Side-chain replacements in a minibinder against a YCII-related domain-containing protein

The target is a YCII-related domain-containing protein from an Actinomycetes bacterium.

Target sequence: MNRTLDEGEAAATMPRFACFLRPPTSDPRPVSAEVLAAHTAYLHQLLADGRLVAAGLLDDPREGLMVFDAVDLEHARAIAAADPAVADGGRQAIVRQWNVEIERSRETTSPT

Starting binder: MTKEERKKMISEMKEMIEAVRKNGDPFSIRIANMIEAKVESDIDDEILEWYYYYIKVHYKMALQ

Co-folded model of the target and the binder:
């Protein structure tokens, strides 16, 4: 039996996921102001819960990206599906696990 | 769209951006600042129209 208990901090290094939010393929439409506000609040909830790493629009503003941590792909898909923009139907979520191999070092406190 | 129509759209967007800065929540203000940077860049008409829609949504939220 491996020593995952000695690596209890391994529970603090959860799998990371990239979630692309795209308009439906054939007839994209803008989300309403109400859905946008709910989506924004949802992202801030994820941030406050320590799950959200970052979120924003891509260079094509019809698509957004949010990066968050979850215990597995099923959980990540549930997080994405609960997004009001996805639940409303105005955006489709494409969720992929992101196996981060190289990232900038964060030493002590590094406001960037 | 024509160059005149594009200039008019950008002018309207800048007015909405200013209104959001005065009356919007902090997140709407961040969006407005990002969109301001984009309208000053070399983006095509279709992308500009999407930014126009986004700032208009935040503008409407700020009017409440």
């Amino acid at each position: 039996m491996n020593r995952t208990l000695d690596e209890g901090e391994a529970a603090a290094t959860m799998p990371r996921f990239a979630c692309f939010l795209r308009p439906p393929t054939s007839d994209p439409r803008p989300v309403s102001a109400e859905v946008l506000a709910a989506h924004t609040a949802y992202l801030h909830q994820l941030l406050a819960d320590g799950r959200l790493v970052a979120a924003g629009l891509l260079d094509d503003p019809r698509e957004g990206l949010m990066v968050f941590d979850a215990v597995d792909l099923e959980h990540a898909r549930a997080i994405a599906a609960a997004d009001p923009a996805v639940a409303d139907g105005g955006r489709q979520a494409i969720v992929r696990q992101w196996n981060v191999e190289i990232e900038r070092s964060r030493e002590t406190t590094s406001p960037t | 769209m024509t160059k005149e129509e594009r200039k008019k759209m950008i002018s309207e967007m800048k007015e909405m951006i200013e209104a959001v800065r005065k009356n919007g929540d902090p997140f709407s203000i961040r969006i407005a600042n990002m969109i301001e940077a984009k309208v000053e860049s070399d983006i095509d008409d279709e992308i500009l129209e999407w930014y126009y829609y986004y700032i208009k949504v935040h503008y409407k939220m700020a009017l409440q």

Every structure and binding outcome here comes from computation, with no experimental measurement behind it.

1. The first mutant changes the binder's F to W at position 27 in helix 2, plus Y to G at 51 and Y to S at 53 in helix 3. F27 rests on target T40 and Y51 on target P61, while Y53 meets target P30 and hydrogen-bonds to the V31 backbone. The combination is predicted to be damaging, so the start remains the running best. No reliable pose emerges. Lost aromatic packing and a helix-weakening glycine are plausible causes.

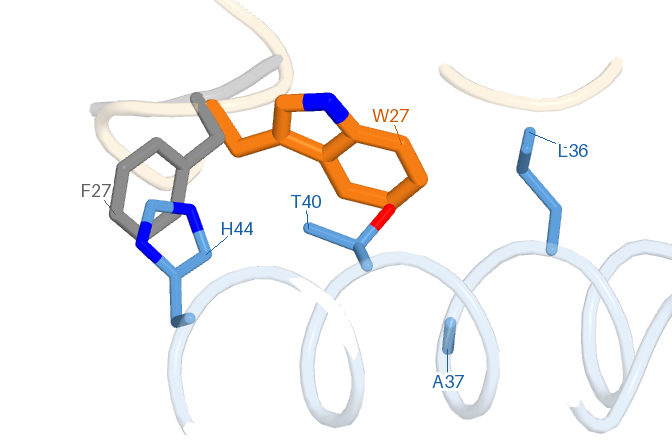
F to W at position 27, overlaid on the earlier pose, with the old side chain gray, the new one orange and target L36, A37, T40 and H44 blue. Each close-up shows one of several predicted models, with close polar atoms joined by dashes; the text goes by what most predictions agree on, which may be fewer bonds.

2. Next is S to A at position 28, a helix 2 site with no lasting target contact. Computed binding goes up, and A28 is kept. Alanine makes no lasting contact either, and binder F27 and H58 lose their packing on target T40 and L36, respectively. The contacts do not explain the gain, though alanine's preference for helices may contribute.

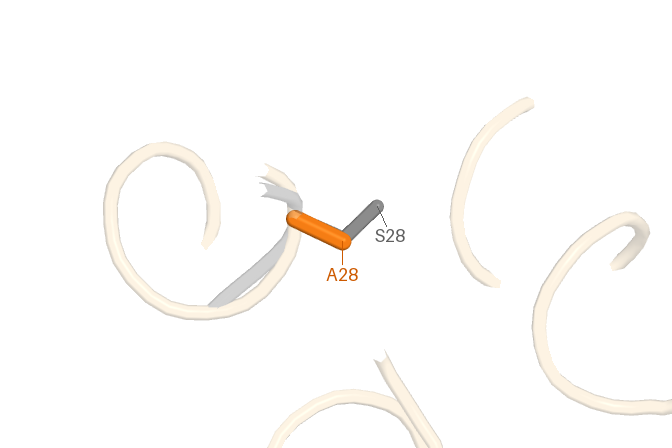
S to A at position 28, with the old binder overlaid on the new pose and no target residue close enough to draw.

3. Helix 3 receives W to I at position 50 and Y to L at 53. In the running best, W50 lies against target R29, P30, P61, R62 and R91, and Y53 against P30 and L36. This mutant is a better predicted binder, and both replacements stay. I50 covers just target P61 and R62, while L53 meets A33 and L36. Smaller aliphatic side chains may fit these surfaces more comfortably, although neither replacement is tested alone.

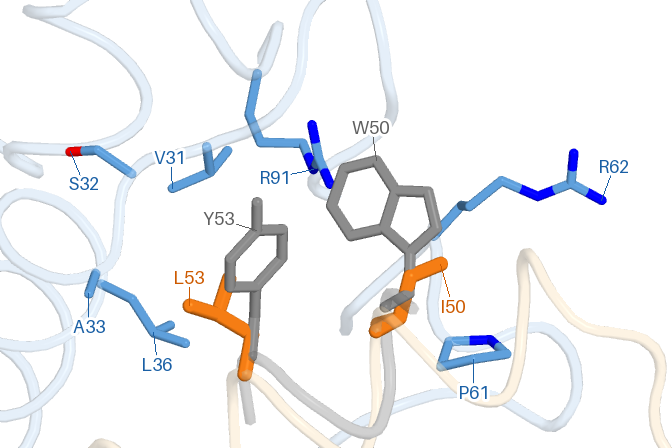
W to I at position 50 and Y to L at 53, with target A33, L36, P61, R62 and their neighbors.

4. This mutant combines E to D at position 46, I to N at 47 and K to E at 60, all in helix 3. E46 forms a salt bridge with target R62, I47 touches target P61, and K60 has no regular partner on the target. The result is a predicted loss, and nothing is kept. N47 still touches P61, but the bridge disappears, probably because aspartate is a methylene shorter than glutamate.

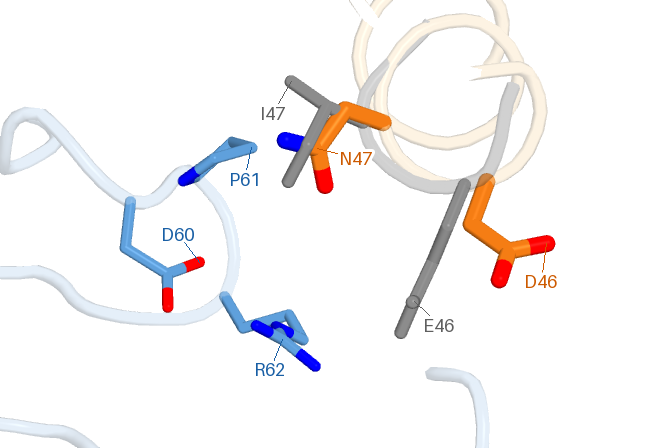
I to N at position 47 and E to D at 46, beside target D60, P61 and R62.

5. The replacements are F to Y at position 27, E to I at 46 and I to L at 50. F27 now sits against target H44 and L47, E46 pairs with R62, and I50 covers P61 and R62. Computed binding goes down, so the running best stands. L50 keeps the same partners, but Y27 loses target L47 and I46 cannot form a salt bridge. Either missing interaction could account for the drop.

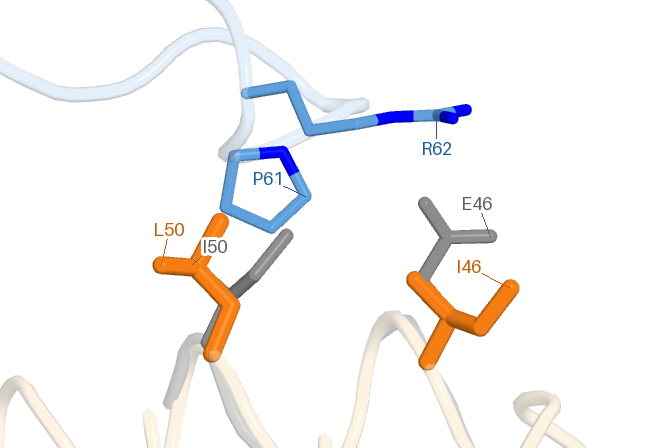
I to L at position 50 and E to I at 46, with target P61 and R62.

6. Here R to K at position 21 in helix 1 accompanies I to D at 47 and Y to H at 52 in helix 3. Of the old residues, only I47 consistently touches the target, at P61. The set is predicted to be beneficial and carries forward. D47 keeps that packing and adds a salt bridge to target R62, while K21 and H52 stay off the interface. The attraction plausibly outweighs repulsion from nearby target D60, though the other replacements may contribute.

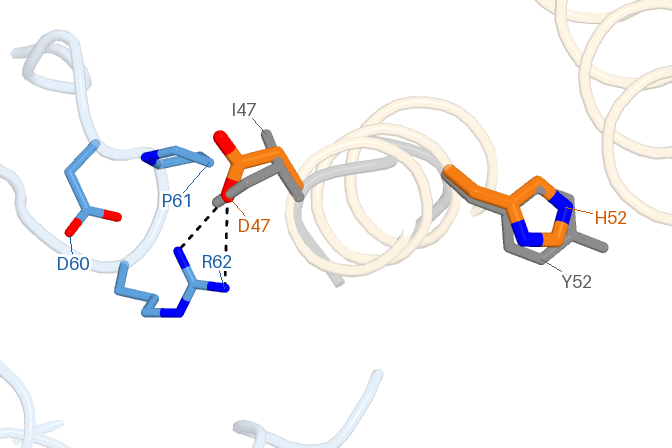
I to D at position 47 and Y to H at 52, with target D60, P61 and R62.

7. A loop replacement, D to G at position 42, joins I to H at 50 and H to R at 58 in helix 3. D42 has no persistent target contact, I50 leans on target P61 and R62, and H58 on T40. A large predicted loss follows, and the mutant is dropped. Its placement is too uncertain to read contacts from, so the cause cannot be assigned.

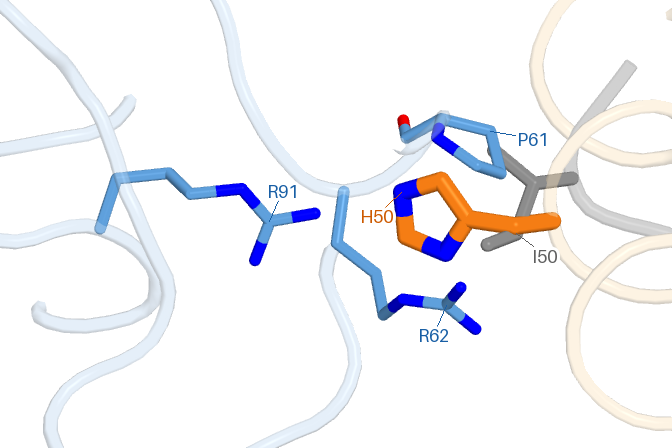
I to H at position 50, near target P61, R62 and R91.

8. This mutant has E to Q at position 46, D to E at 47 and Y to L at 54. Both original acids pair with target R62, D47 also touches P61, and Y54 in helix 3 lies against target L36 and L57. It is a far poorer predicted binder and is set aside. There is no dependable pose, but weaker charge pairing and the removal of a broad ring from the target's leucines are reasonable suspects.

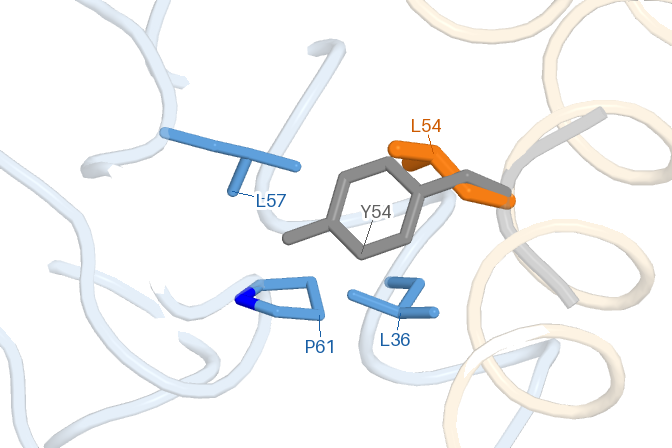
Y to L at position 54, with target L36, L57 and P61.

9. Now H to R at position 58 appears alone, changing a ring that rests on target T40. It is predicted to be strongly deleterious, so H58 stays. Arginine hydrogen-bonds to T40, but its long, charged side chain may suit this spot less than a compact ring does. This replacement could be enough to explain mutant 7, and it shows that a new hydrogen bond need not improve a design.

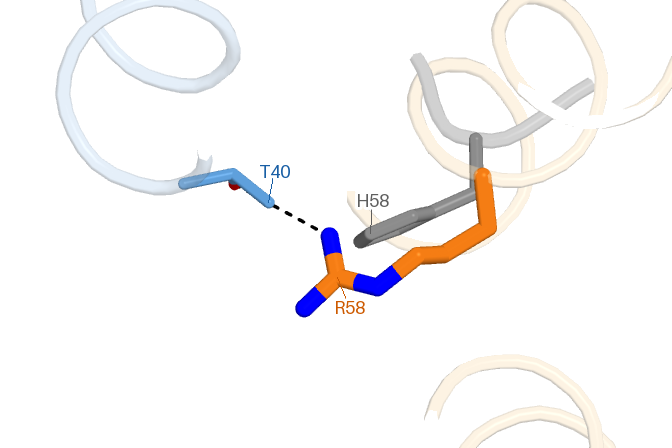
H to R at position 58, beside target T40.

10. The next set is F to Q at position 27, E to R at 46 and L to K at 53. F27 touches target H44, E46 bridges to R62, and L53 meets A33 and L36. Computed binding goes down sharply, and none is retained. The binder shifts, none of the new residues holds a target contact, and binder M61 leaves target T40. Likely factors are polar groups replacing hydrophobic packing and a positive charge facing R62.

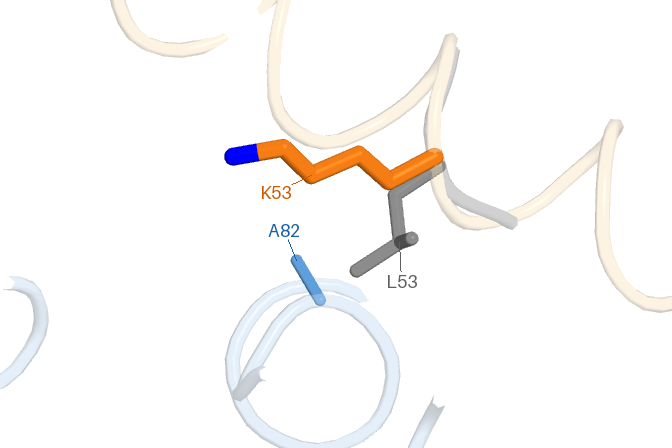
L to K at position 53, with target A82 and the old binder overlaid on the new pose.

11. This mutant carries P to K at position 26 in helix 2, I to V at 43 in a loop, and I to H at 50. Among the old residues only I50 steadily engages the target, at P61 and R62. The combination is predicted to be advantageous and becomes the running best. H50 preserves the packing and hydrogen-bonds to R62, which may help, while any effect of K26 or V43 is presumably indirect. Histidine here was also in mutant 7, so a losing combination does not condemn every member.

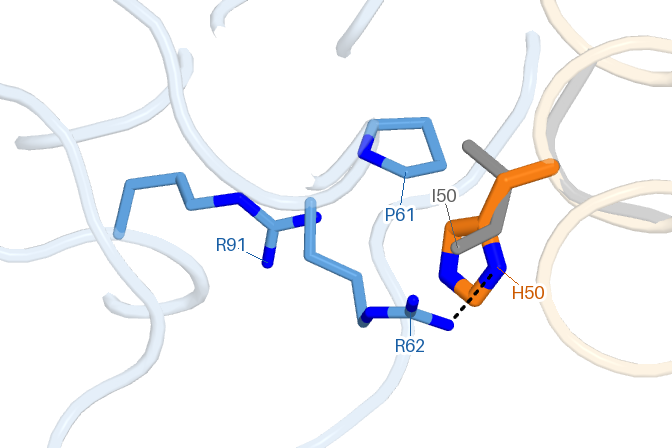
I to H at position 50, with target P61, R62 and R91.

12. I to V at position 10 in helix 1 comes with H to F at 50 and H to R at 58. I10 is off the interface, H50 meets target P61 and hydrogen-bonds to R62, and H58 only grazes T40. The predicted loss is large, and the running best is unchanged. F50 lies against target P30, P61 and R62 without the hydrogen bond, and neither V10 nor R58 holds a contact. Given mutant 9, R58 is the leading suspect, leaving phenylalanine's own effect unresolved.

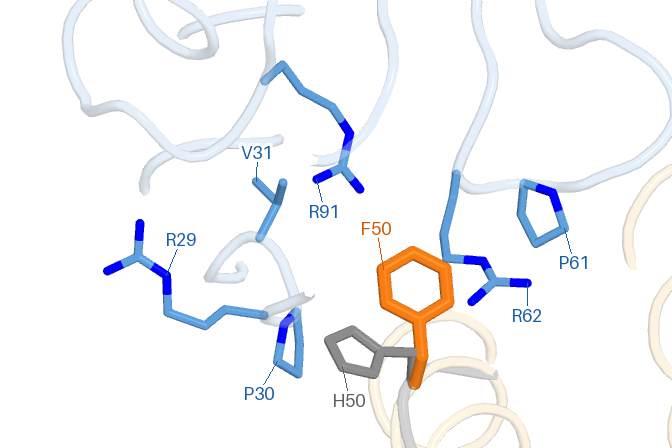
H to F at position 50, near target P30, P61 and R62, with the old binder overlaid on the new pose.

13. Helix 3 takes E to Y at position 46, Y to G at 51 and L to K at 53. E46 packs and pairs with target R62, Y51 covers L57 and P61, and L53 contacts A33 and L36. Together they are predicted to be severely damaging and are discarded. The model finds no convincing arrangement, perhaps because a salt bridge and hydrophobic packing are removed at once.

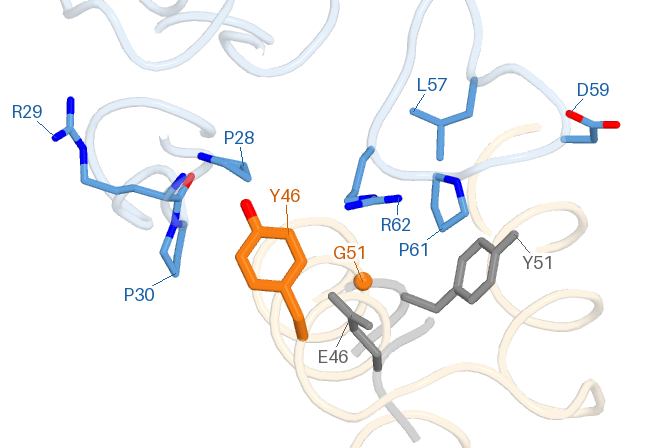
E to Y at position 46 and Y to G at 51, with target residues including P30, L57, P61 and R62.

14. The replacements here are E to K at position 46, D to S at 47 and L to G at 53. The acids both pair with target R62, D47 also touches P61, and L53 sits on A33 and L36. The result is a much poorer predicted binder, which is not kept. Its pose is uncertain, but lysine could repel R62, serine gives up a charge, and glycine offers no side chain for packing.

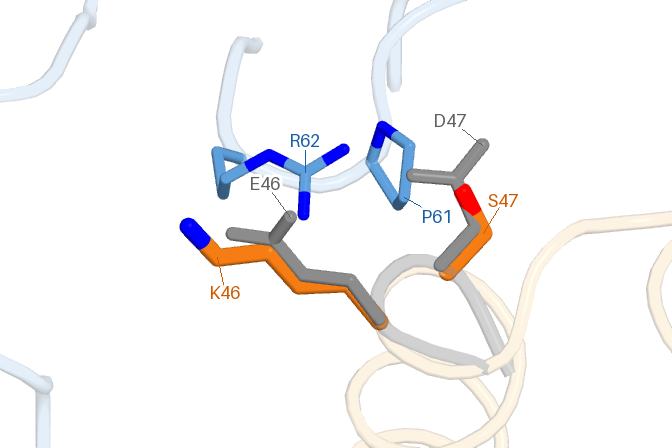
D to S at position 47 and E to K at 46, overlaid on the earlier pose beside target P61 and R62.

15. This mutant makes I to L at position 31 and A to S at 37 in helix 2, plus Y to R at 59 in helix 3. None of the old residues has a stable target contact. There is a predicted gain, and all are kept. Binder L31 just brushes target L57, while S37 and R59 remain off the interface. So light a touch hardly explains the result, and changes within the binder may matter.

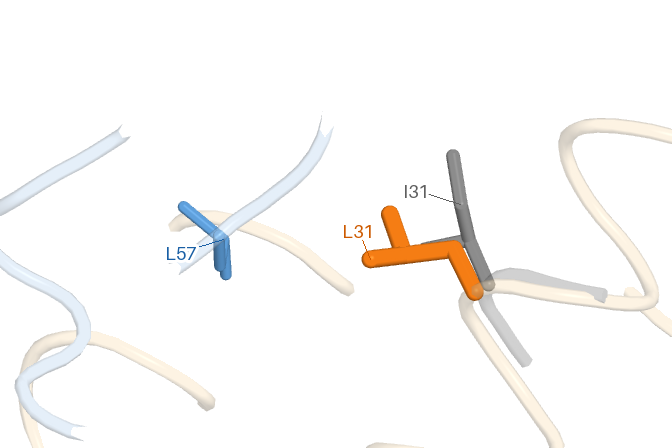
I to L at position 31, near target L57.

16. Y to M at position 51 is made alone, changing a ring that rests on target P61. Computed binding goes down steeply, so Y51 stays. Methionine still reaches P61, but binder H50 loses its packing there and binder M61 loses target A37. The rigid ring may help seat helix 3 along its length in a way that a flexible side chain does not.

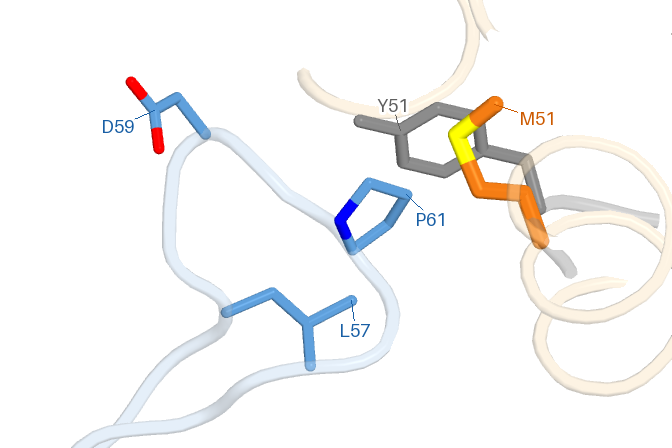
Y to M at position 51, with target L57, D59 and P61.

The overall best is mutant 15, which accumulates the replacements from mutants 2, 3, 6, 11 and 15. It is a far better predicted binder than the start, with a confidently modelled interface.

Final binder: MTKEERKKMISEMKEMIEAVKKNGDKFAIRLANMIESKVESDVDDEDLEHYHLYIKVHRKMALQ

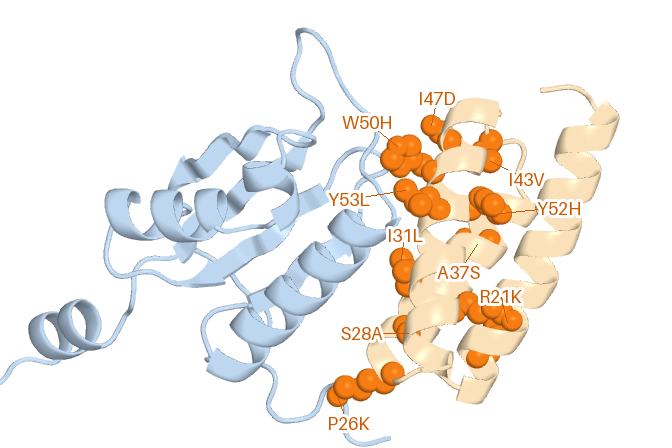
The final complex, with the target pale blue, the binder pale orange and side chains that differ from the start as orange spheres.

The predictions favor a binder whose helix 3 presents acidic and polar groups to the target's P61 and R62 loop. Binder D47 packs against P61 and forms a salt bridge with R62 despite nearby target D60. E46 also engages R62, through a backbone hydrogen bond in the final model. Every mutant replacing it fares worse, although always alongside other replacements. Histidine suits position 50, where it covers P61 and R62, though its earlier hydrogen bond is absent from the final model.

Further along, the predictions favor aromatic and aliphatic packing: binder Y51 on target P61, Y54 on target L36 and L57, and binder L53, V57 and M61 along the target helix bearing A33, L36, A37 and T40. V57 and M61 are never varied, so their preferences are untested. From helix 2, binder F27 adds a ring against target H44 and L47.

The clearest things to avoid are methionine at binder position 51 and arginine at 58, each a large predicted loss alone. Combined mutants also argue, less directly, against positive charge at 46, glycine at 51, leucine at 54, and serine, lysine or glycine at 53.